The surface this binder covers is an extended strand, with nearby loops and the edge of a helix, on a DUF4333 domain-containing protein from Mycobacteroides. All structures and binding outcomes here come from computational prediction, and none is measured.

Target sequence: MLSAARASTLTATLFLAGCSVGEVGYSSEVQVSSDKLASSVKQWLVDHDYEAKMVSCAGNLSGVAGAIQKCVMTSPDSSERGVTVTVNKVEGTAIDYDIRLDK

Starting design, a 94-residue minibinder: DPPDLLMVFRFHFVFRDQNGERVEVEFEIRVPVEEGDEVEVQIIVEDFEETEDEDGRVLFRLQLLIIFIIRDPNGNLEIRRFKVEFEFYVEPPQ

A model of the two together, with the target as the first chain:
Amino acid sequence: MLSAARASTLTATLFLAGCSVGEVGYSSEVQVSSDKLASSVKQWLVDHDYEAKMVSCAGNLSGVAGAIQKCVMTSPDSSERGVTVTVNKVEGTAIDYDIRLDK
Amino acid sequence: DPPDLLMVFRFHFVFRDQNGERVEVEFEIRVPVEEGDEVEVQIIVEDFEETEDEDGRVLFRLQLLIIFIIRDPNGNLEIRRFKVEFEFYVEPPQ
Repeated sequence: MLSAARASTLTATLFLAGCSVGEVGYSSEVQVSSDKLASSVKQWLVDHDYEAKMVSCAGNLSGVAGAIQKCVMTSPDSSERGVTVTVNKVEGTAIDYDIRLDK
Repeated sequence: DPPDLLMVFRFHFVFRDQNGERVEVEFEIRVPVEEGDEVEVQIIVEDFEETEDEDGRVLFRLQLLIIFIIRDPNGNLEIRRFKVEFEFYVEPPQ
């Protein structure tokens, strides 16, 4: 099923009239947008008794096992601490990831 | 407002020109999705043209219609269509 495809899958065959075609395909992956990721990381930090005033992430989280995204937690005193998000597994549109505060 | 989840499709087409050399075309389409959605992709060739310029090079022009069929967990469908056009030149055969 298409939602189960992650890093690469050929799910369509395409023949173009009048030309030589060697390979036609696509891959798909689900991603968590950077804004949604930041919100989820912030919620996780609050749930674990950290005072996260703001969280920002460097980009989207790729829905690929082992993918990493870096985020920054800003505390009320304006100090910053790195946060590393690591994807454990992906099932369809569900991405299971871990959050770790950097040292 | 940016979407929470995206499904990123990376398309890769490989053509061989008249001299047997590989021509590769890659492009990406980002499709907003919701949790639990399933997506089916269909690719339709709408137009294909081959023309020769004054220098003997052949211009290939290809128009694709890419259809995303998005099914939510309740079975409701949303269909999104993207038209993609690309052109490339190949050298004349030897």

The binder's first strand pairs backbone to backbone with the target, roughly from target G22 to S33. Each trial alters the reference, meaning the best design so far, and its substitutions are dropped unless stated otherwise. Residues belong to the binder unless marked as the target's.

## Trial 1

Would F11Y+E40D+F60L make a stronger or a weaker candidate for binding the target?

Prediction: Much weaker, it seems. Y11 still rests on target Y26, D40 stays out of contact, and L60 packs against target L16 and C19. The binder shifts, however, and V41 loses target Y26. That rearrangement may outweigh the added contacts.

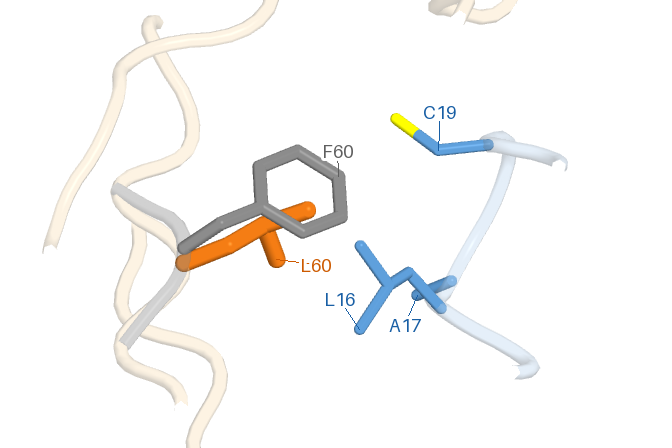
F60L near target L16, A17 and C19, with the old binder laid onto the new pose, the old side chain gray, the new one orange and target residues blue. In every panel, a dashed line is a polar contact in that particular model; the description keeps to bonds found in a majority of the models.

## Trial 2

Following F11V+R16H+E40L, how does the binder compare with the reference?

Prediction: It binds comparably. The smaller V11 only grazes target Y26, H16 loses the backbone pairing with target S20, and L40 makes little contact. New contacts from H12 to target G25 and F13 to target G22 may compensate.

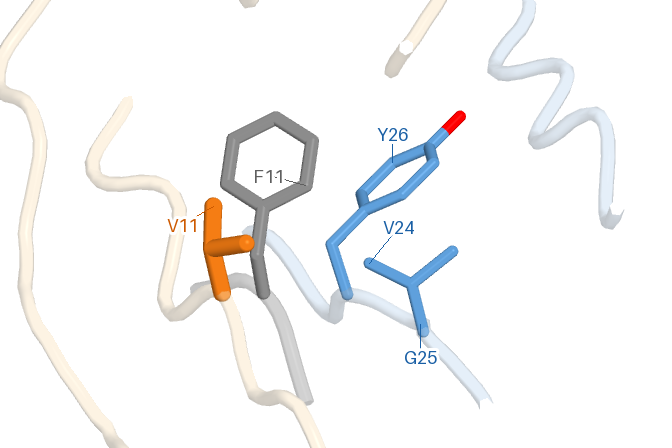
F11V beside target V24, G25 and Y26.

## Trial 3

Is it true, as my colleague thinks, that L6Y+F9L binds more poorly than the reference?

Prediction: Yes, it does. Y6 keeps the backbone bond to target Q31, and L9 still meets target Y26 and S28. The pose moves, but the contacts do not explain the decline. Leucine may cover that patch less well than a flat ring.

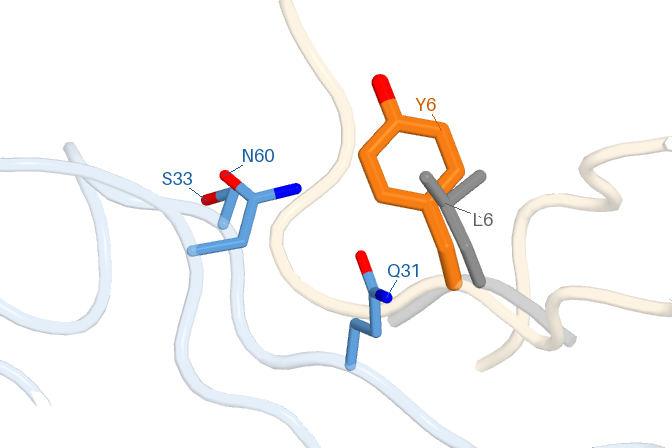
L6Y beside target Q31, S33 and N60.

## Trial 4

Assuming D4E+E38D+I43A were built, would it beat the reference?

Prediction: Probably not; it would fall far short. In the loop before the first strand, E4 keeps backbone pairing with target S33 and contact with target K36, but loses a further hydrogen bond to target S33. On the third strand, A43 makes little contact, and D38 gains a salt bridge to target R6 that fails to rescue the design.

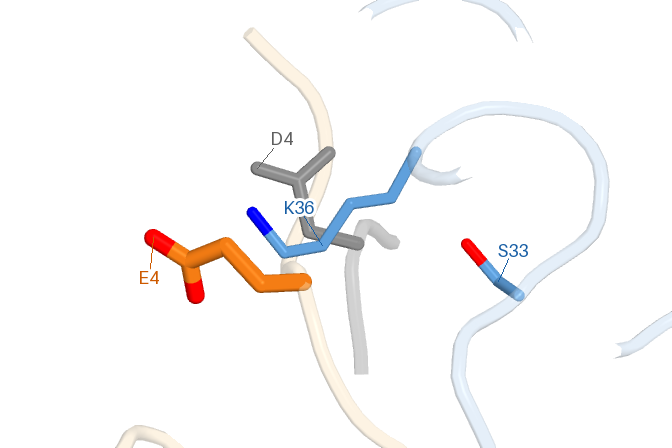
D4E beside target S33 and K36.

## Trial 5

Would D4P+E38P be a stronger or a weaker candidate?

Prediction: Far weaker, it seems. P4 loses the hydrogen bonds to target S33 and only brushes target K36, while neighboring P3 also releases target S33. Proline has no backbone NH and restricts the chain, plausibly undoing this end of the pairing. P38 makes no lasting contact but could disturb its own strand.

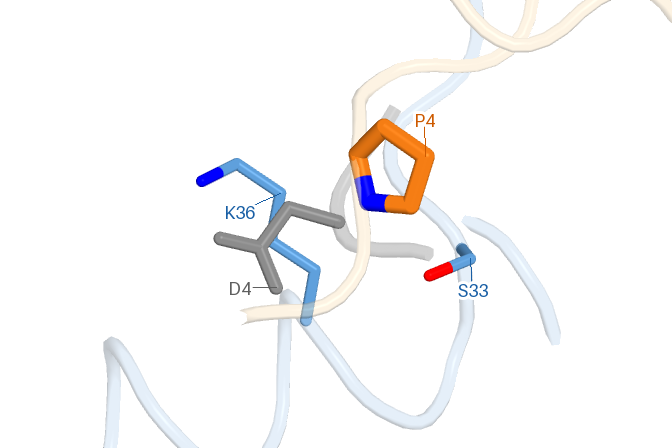
D4P beside target S33 and K36.

## Trial 6

After R10K+E35D+E50Q, how does binding compare with the reference?

Prediction: It is worse. K10 retains the backbone bond to target S27 but loses the salt bridge to target E29, which arginine's longer reach and forked tip may suit better. D35 gains a hydrogen bond to target T93, and Q50 remains peripheral.

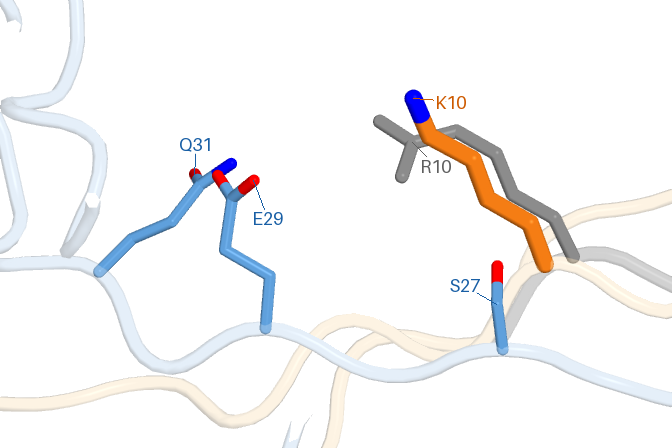
R10K beside target S27, E29 and Q31.

## Trial 7

My colleague thinks V14R+V41P binds more poorly than the reference. Is that so?

Prediction: No, it binds more strongly. Where valine merely packed against target E23, R14 forms a salt bridge, a plausible source of the gain. P41 keeps valine's contact with target Y26. As the pose shifts, M7, H12 and I43 settle against target V30, G25 and V24 respectively, while contacts with target S20, V21 and G22 are lost. Both substitutions carry forward into the new reference.

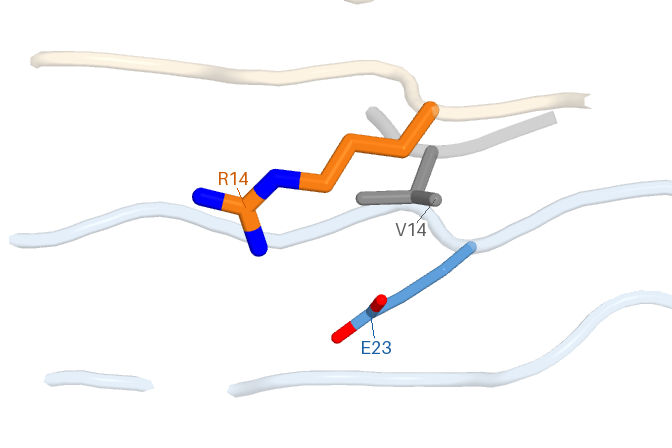
V14R beside target E23.

## Trial 8

If F9A+V45L were built, would it beat the reference?

Prediction: Probably not; it would fall short. Alanine's methyl group cannot replace the F9 ring against target Y26 and S28, which likely explains the decline. L45 has no lasting contact, and new backbone bonds to target G18 and S20 do not make up the difference.

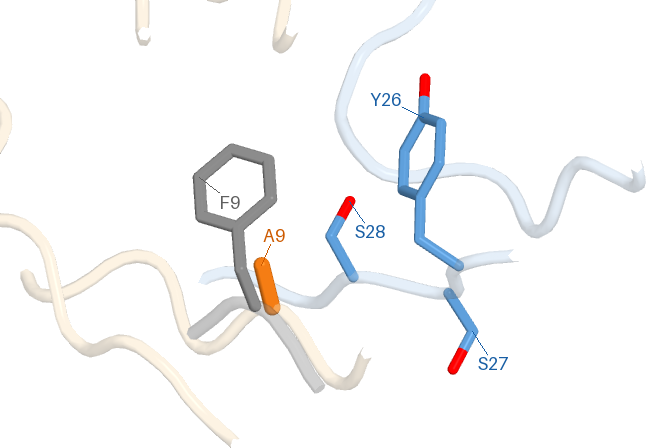
F9A beside target Y26, S27 and S28.

## Trial 9

Is M7Y+D37Y+F48V a stronger or a weaker candidate?

Prediction: Weaker, it seems. Y7 keeps target V30 and trades target S28 for T93, while Y37 hardly engages. V48 meets target L16 in place of V21, and I43 comes off target V24. The lost hydrophobic packing may matter, so the tyrosine at 7 cannot be singled out.

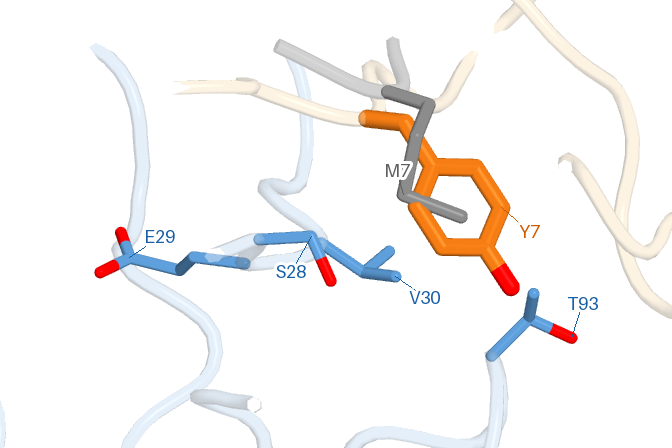
M7Y beside target S28, E29, V30 and T93.

## Trial 10

With P3A+L6P+V33I, how does the binder compare with the reference?

Prediction: It binds far worse. A3 loses the hydrogen bond to target S33, and M7 slips off target V30. P6 keeps a backbone bond to target Q31 and adds packing there, as I33 does on target T93. Even so, a proline within the pairing strand probably strains it.

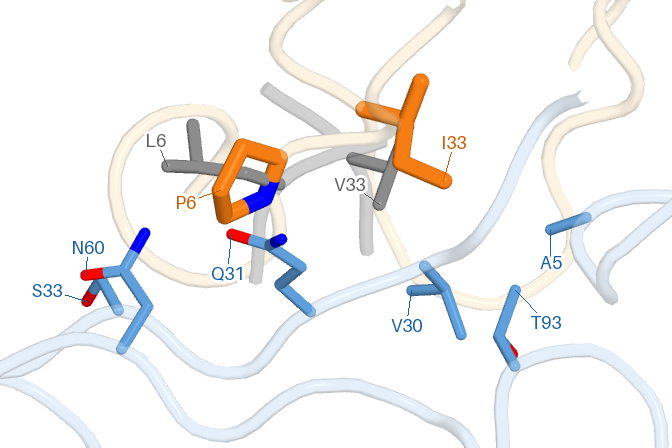
L6P and V33I near target V30, Q31, S33 and T93.

## Trial 11

Does L6M+V8S+I43L bind more poorly than the reference, as my colleague suspects?

Prediction: Yes, it does. M6 and S8 preserve the backbone pairing, but S8 loses valine's packing on target Q31, and L43 only skims target V24. Serine also favors strands less than valine does, which may add to the cost.

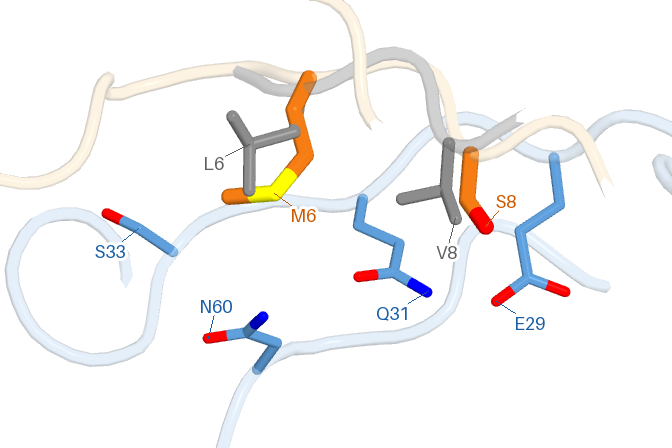
V8S and L6M near target E29, Q31, S33 and N60.

## Trial 12

Would R14E+P41A+I43L, once built, beat the reference?

Prediction: Probably not; it would fall short. E14 replaces the salt bridge with a negative charge close to target E23. Repulsion is the natural suspect, since A41 and L43 still pack on target Y26 and V24, although H12 and F48 also lose contacts.

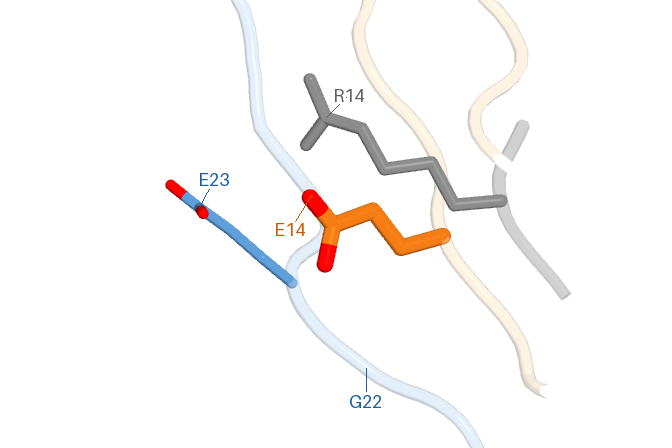
R14E beside target G22 and E23.

## Trial 13

Would P2M+R14L+P41L be a stronger or a weaker candidate?

Prediction: Weaker, it seems. L14 keeps the backbone bond to target E23 but cannot form a salt bridge. M2 gains target S33 and L41 retains target Y26, yet the packing that M7, H12 and I43 acquired in trial 7 disappears. A positive charge at 14 may help hold that pose.

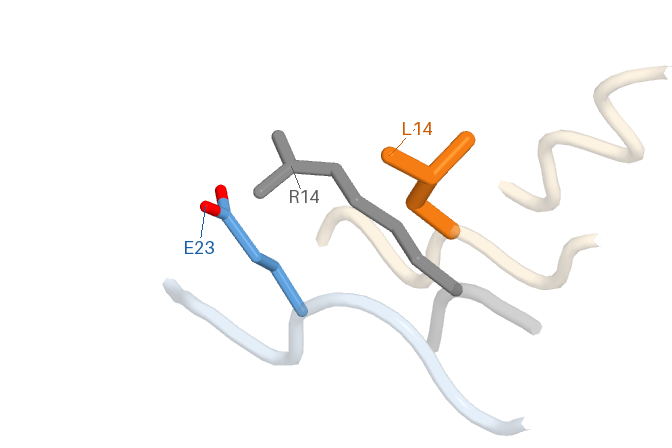
R14L beside target E23, with the old binder laid onto the new pose.

## Trial 14

Following M7F+N19D, how does the binder compare with the reference?

Prediction: It binds comparably. F7 stays on target V30 and exchanges target S28 for E29 and T93, while position 19 remains clear of the target. F48 loses target V21. An aromatic ring appears to be tolerated at 7, without an evident advantage here.

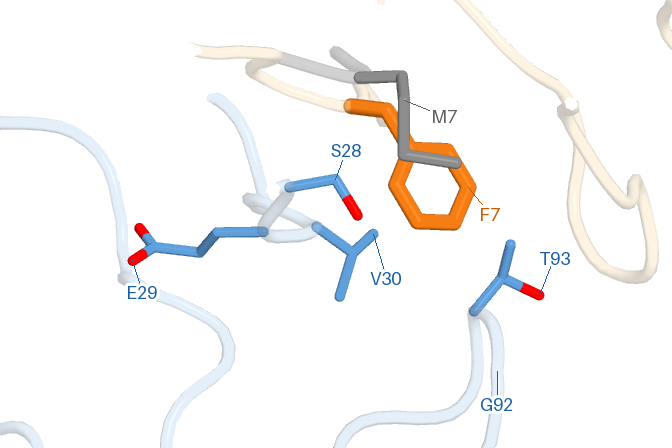
M7F beside target S28, E29, V30, G92 and T93.

## Trial 15

My colleague expects V8N+I43Y to bind more poorly than the reference. Do you agree?

Prediction: Yes, it binds worse. N8 keeps the backbone bond to target E29 but gives up packing on target Q31, while Y43 still meets target V24. As with serine, a small polar residue at 8 may support the strand poorly.

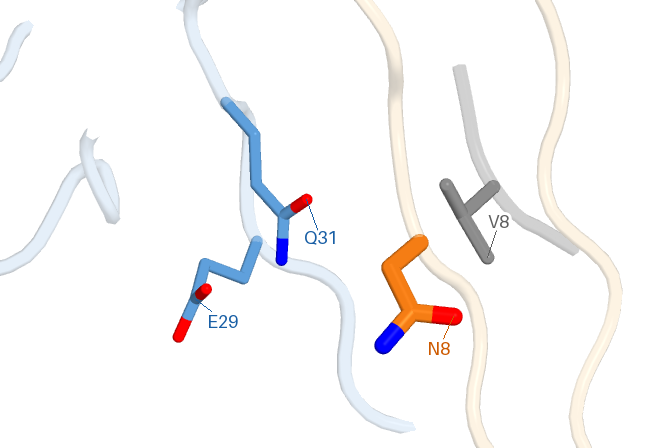
V8N beside target E29 and Q31.

## Trial 16

Assuming F13Q+E35G+P41L were built, would it beat the reference?

Prediction: Probably not; it would fall far short. Q13 and L41 still touch target V24 and Y26, and position 35 remains marginal, so the contacts explain little. A polar amide may be a poor replacement for phenylalanine against hydrophobic target V24.

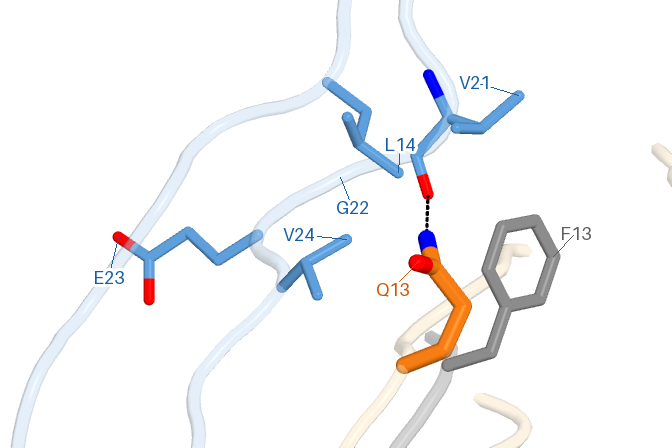
F13Q near target V21, G22, E23 and V24.

## Trial 17

Is D4A+F9L a stronger or a weaker candidate?

Prediction: Much weaker, it seems. A4 still bonds to target S33 and touches target K36, and L9 keeps target Y26 and S28. But the pose shifts and R14 loses its salt bridge. Alanine also removes a negative charge near target K36, though charge alone cannot explain the poor showing with glutamate in trial 4.

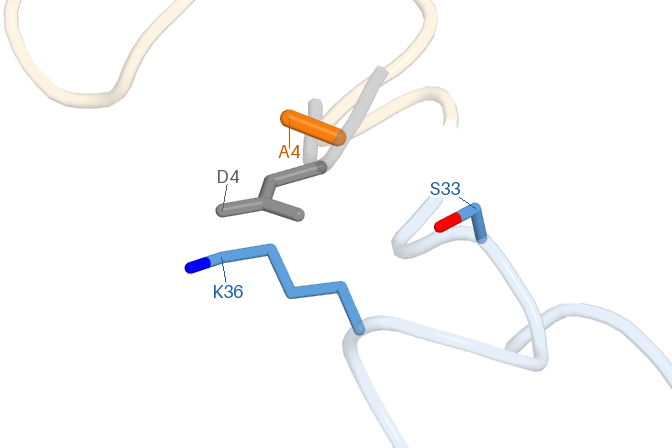
D4A beside target S33 and K36.

## Trial 18

After D4E+F13N+I43V, how does binding compare with the reference?

Prediction: It is far worse. All three residues keep their target partners, S33 and K36 for E4 and V24 for N13 and V43. Elsewhere, H12 leaves target G25 and the R14 salt bridge breaks. Replacements at 4 and 13 each accompany large declines earlier, so either could be responsible.

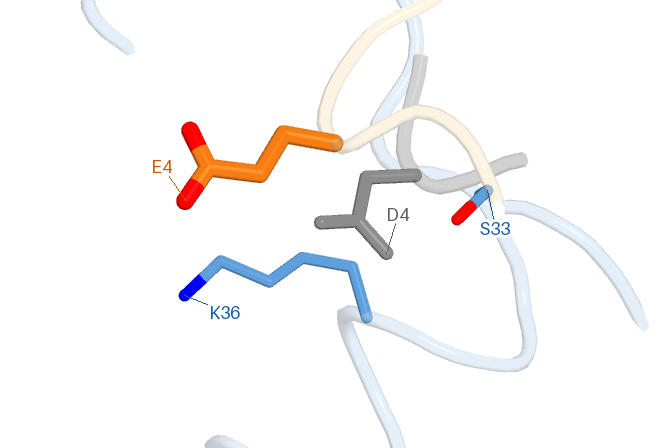
D4E beside target S33 and K36.

## Trial 19

Is my colleague justified in thinking that L6F+M7F+V8L binds more poorly than the reference?

Prediction: No, it binds more strongly. F6 adds packing on target Q31, F7 covers target V30 and T93, and L8 keeps the backbone bond to target E29. Like serine and asparagine, L8 gives up target Q31, but it stays hydrophobic and F6 may take over that role. P3 and L5 release target S33 and V32. M7F brings no gain in trial 14, so the benefit probably involves 6, 8 or the combination. All three substitutions carry forward.

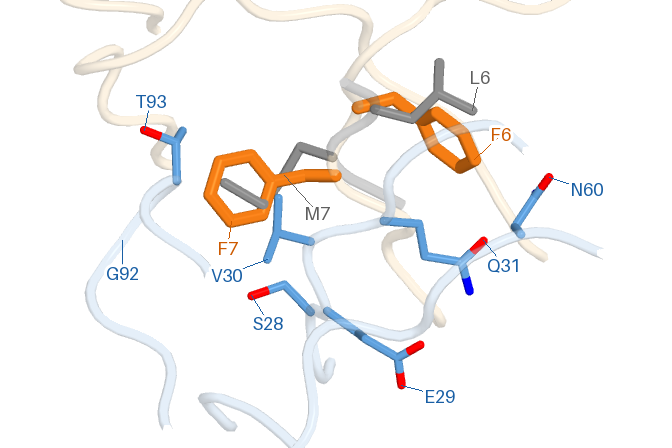
M7F and L6F near target E29, V30, Q31 and T93.

## What the target wants

The best design combines L6F, M7F, V8L, V14R and V41P, and is predicted to bind far better than the start, with a confidently modelled interface.

Final design: DPPDLFFLFRFHFRFRDQNGERVEVEFEIRVPVEEGDEVEPQIIVEDFEETEDEDGRVLFRLQLLIIFIIRDPNGNLEIRRFKVEFEFYVEPPQ

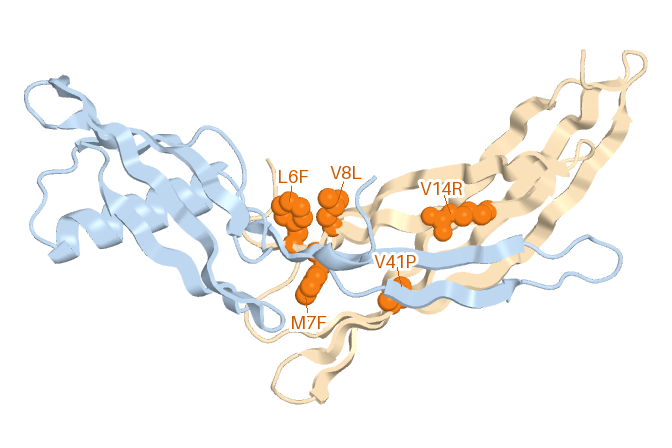
The whole final complex, target pale blue and binder pale orange, with side chains that differ from the start as orange spheres.

The predictions favor an unbroken strand pairing, in which binder positions 4, 6, 8, 10, 12 and 14 bond to the backbone of target S33, Q31, E29, S27, G25 and E23. Because substitutions come in groups, the side-chain preferences are inferences.

Hydrophobic side chains appear to suit most of this strand: phenylalanine at 6 on target Q31, phenylalanine or methionine at 7 on target V30, leucine or valine at 8, and phenylalanine at 9 and 13 on target Y26 and V24. F11 also meets target Y26, though one variant tolerates valine there. From the third strand, P41 and I43 cover target Y26 and V24.

The predictions also favor aspartate at 4, beside target S33 and K36, and arginine at 10 and 14, facing target E29 and E23, although R14 packs on its partner without a salt bridge in the final model. They disfavor replacing D4, proline at 6, small polar residues at 8, smaller side chains at 9, amides at 13 and a negative charge at 14.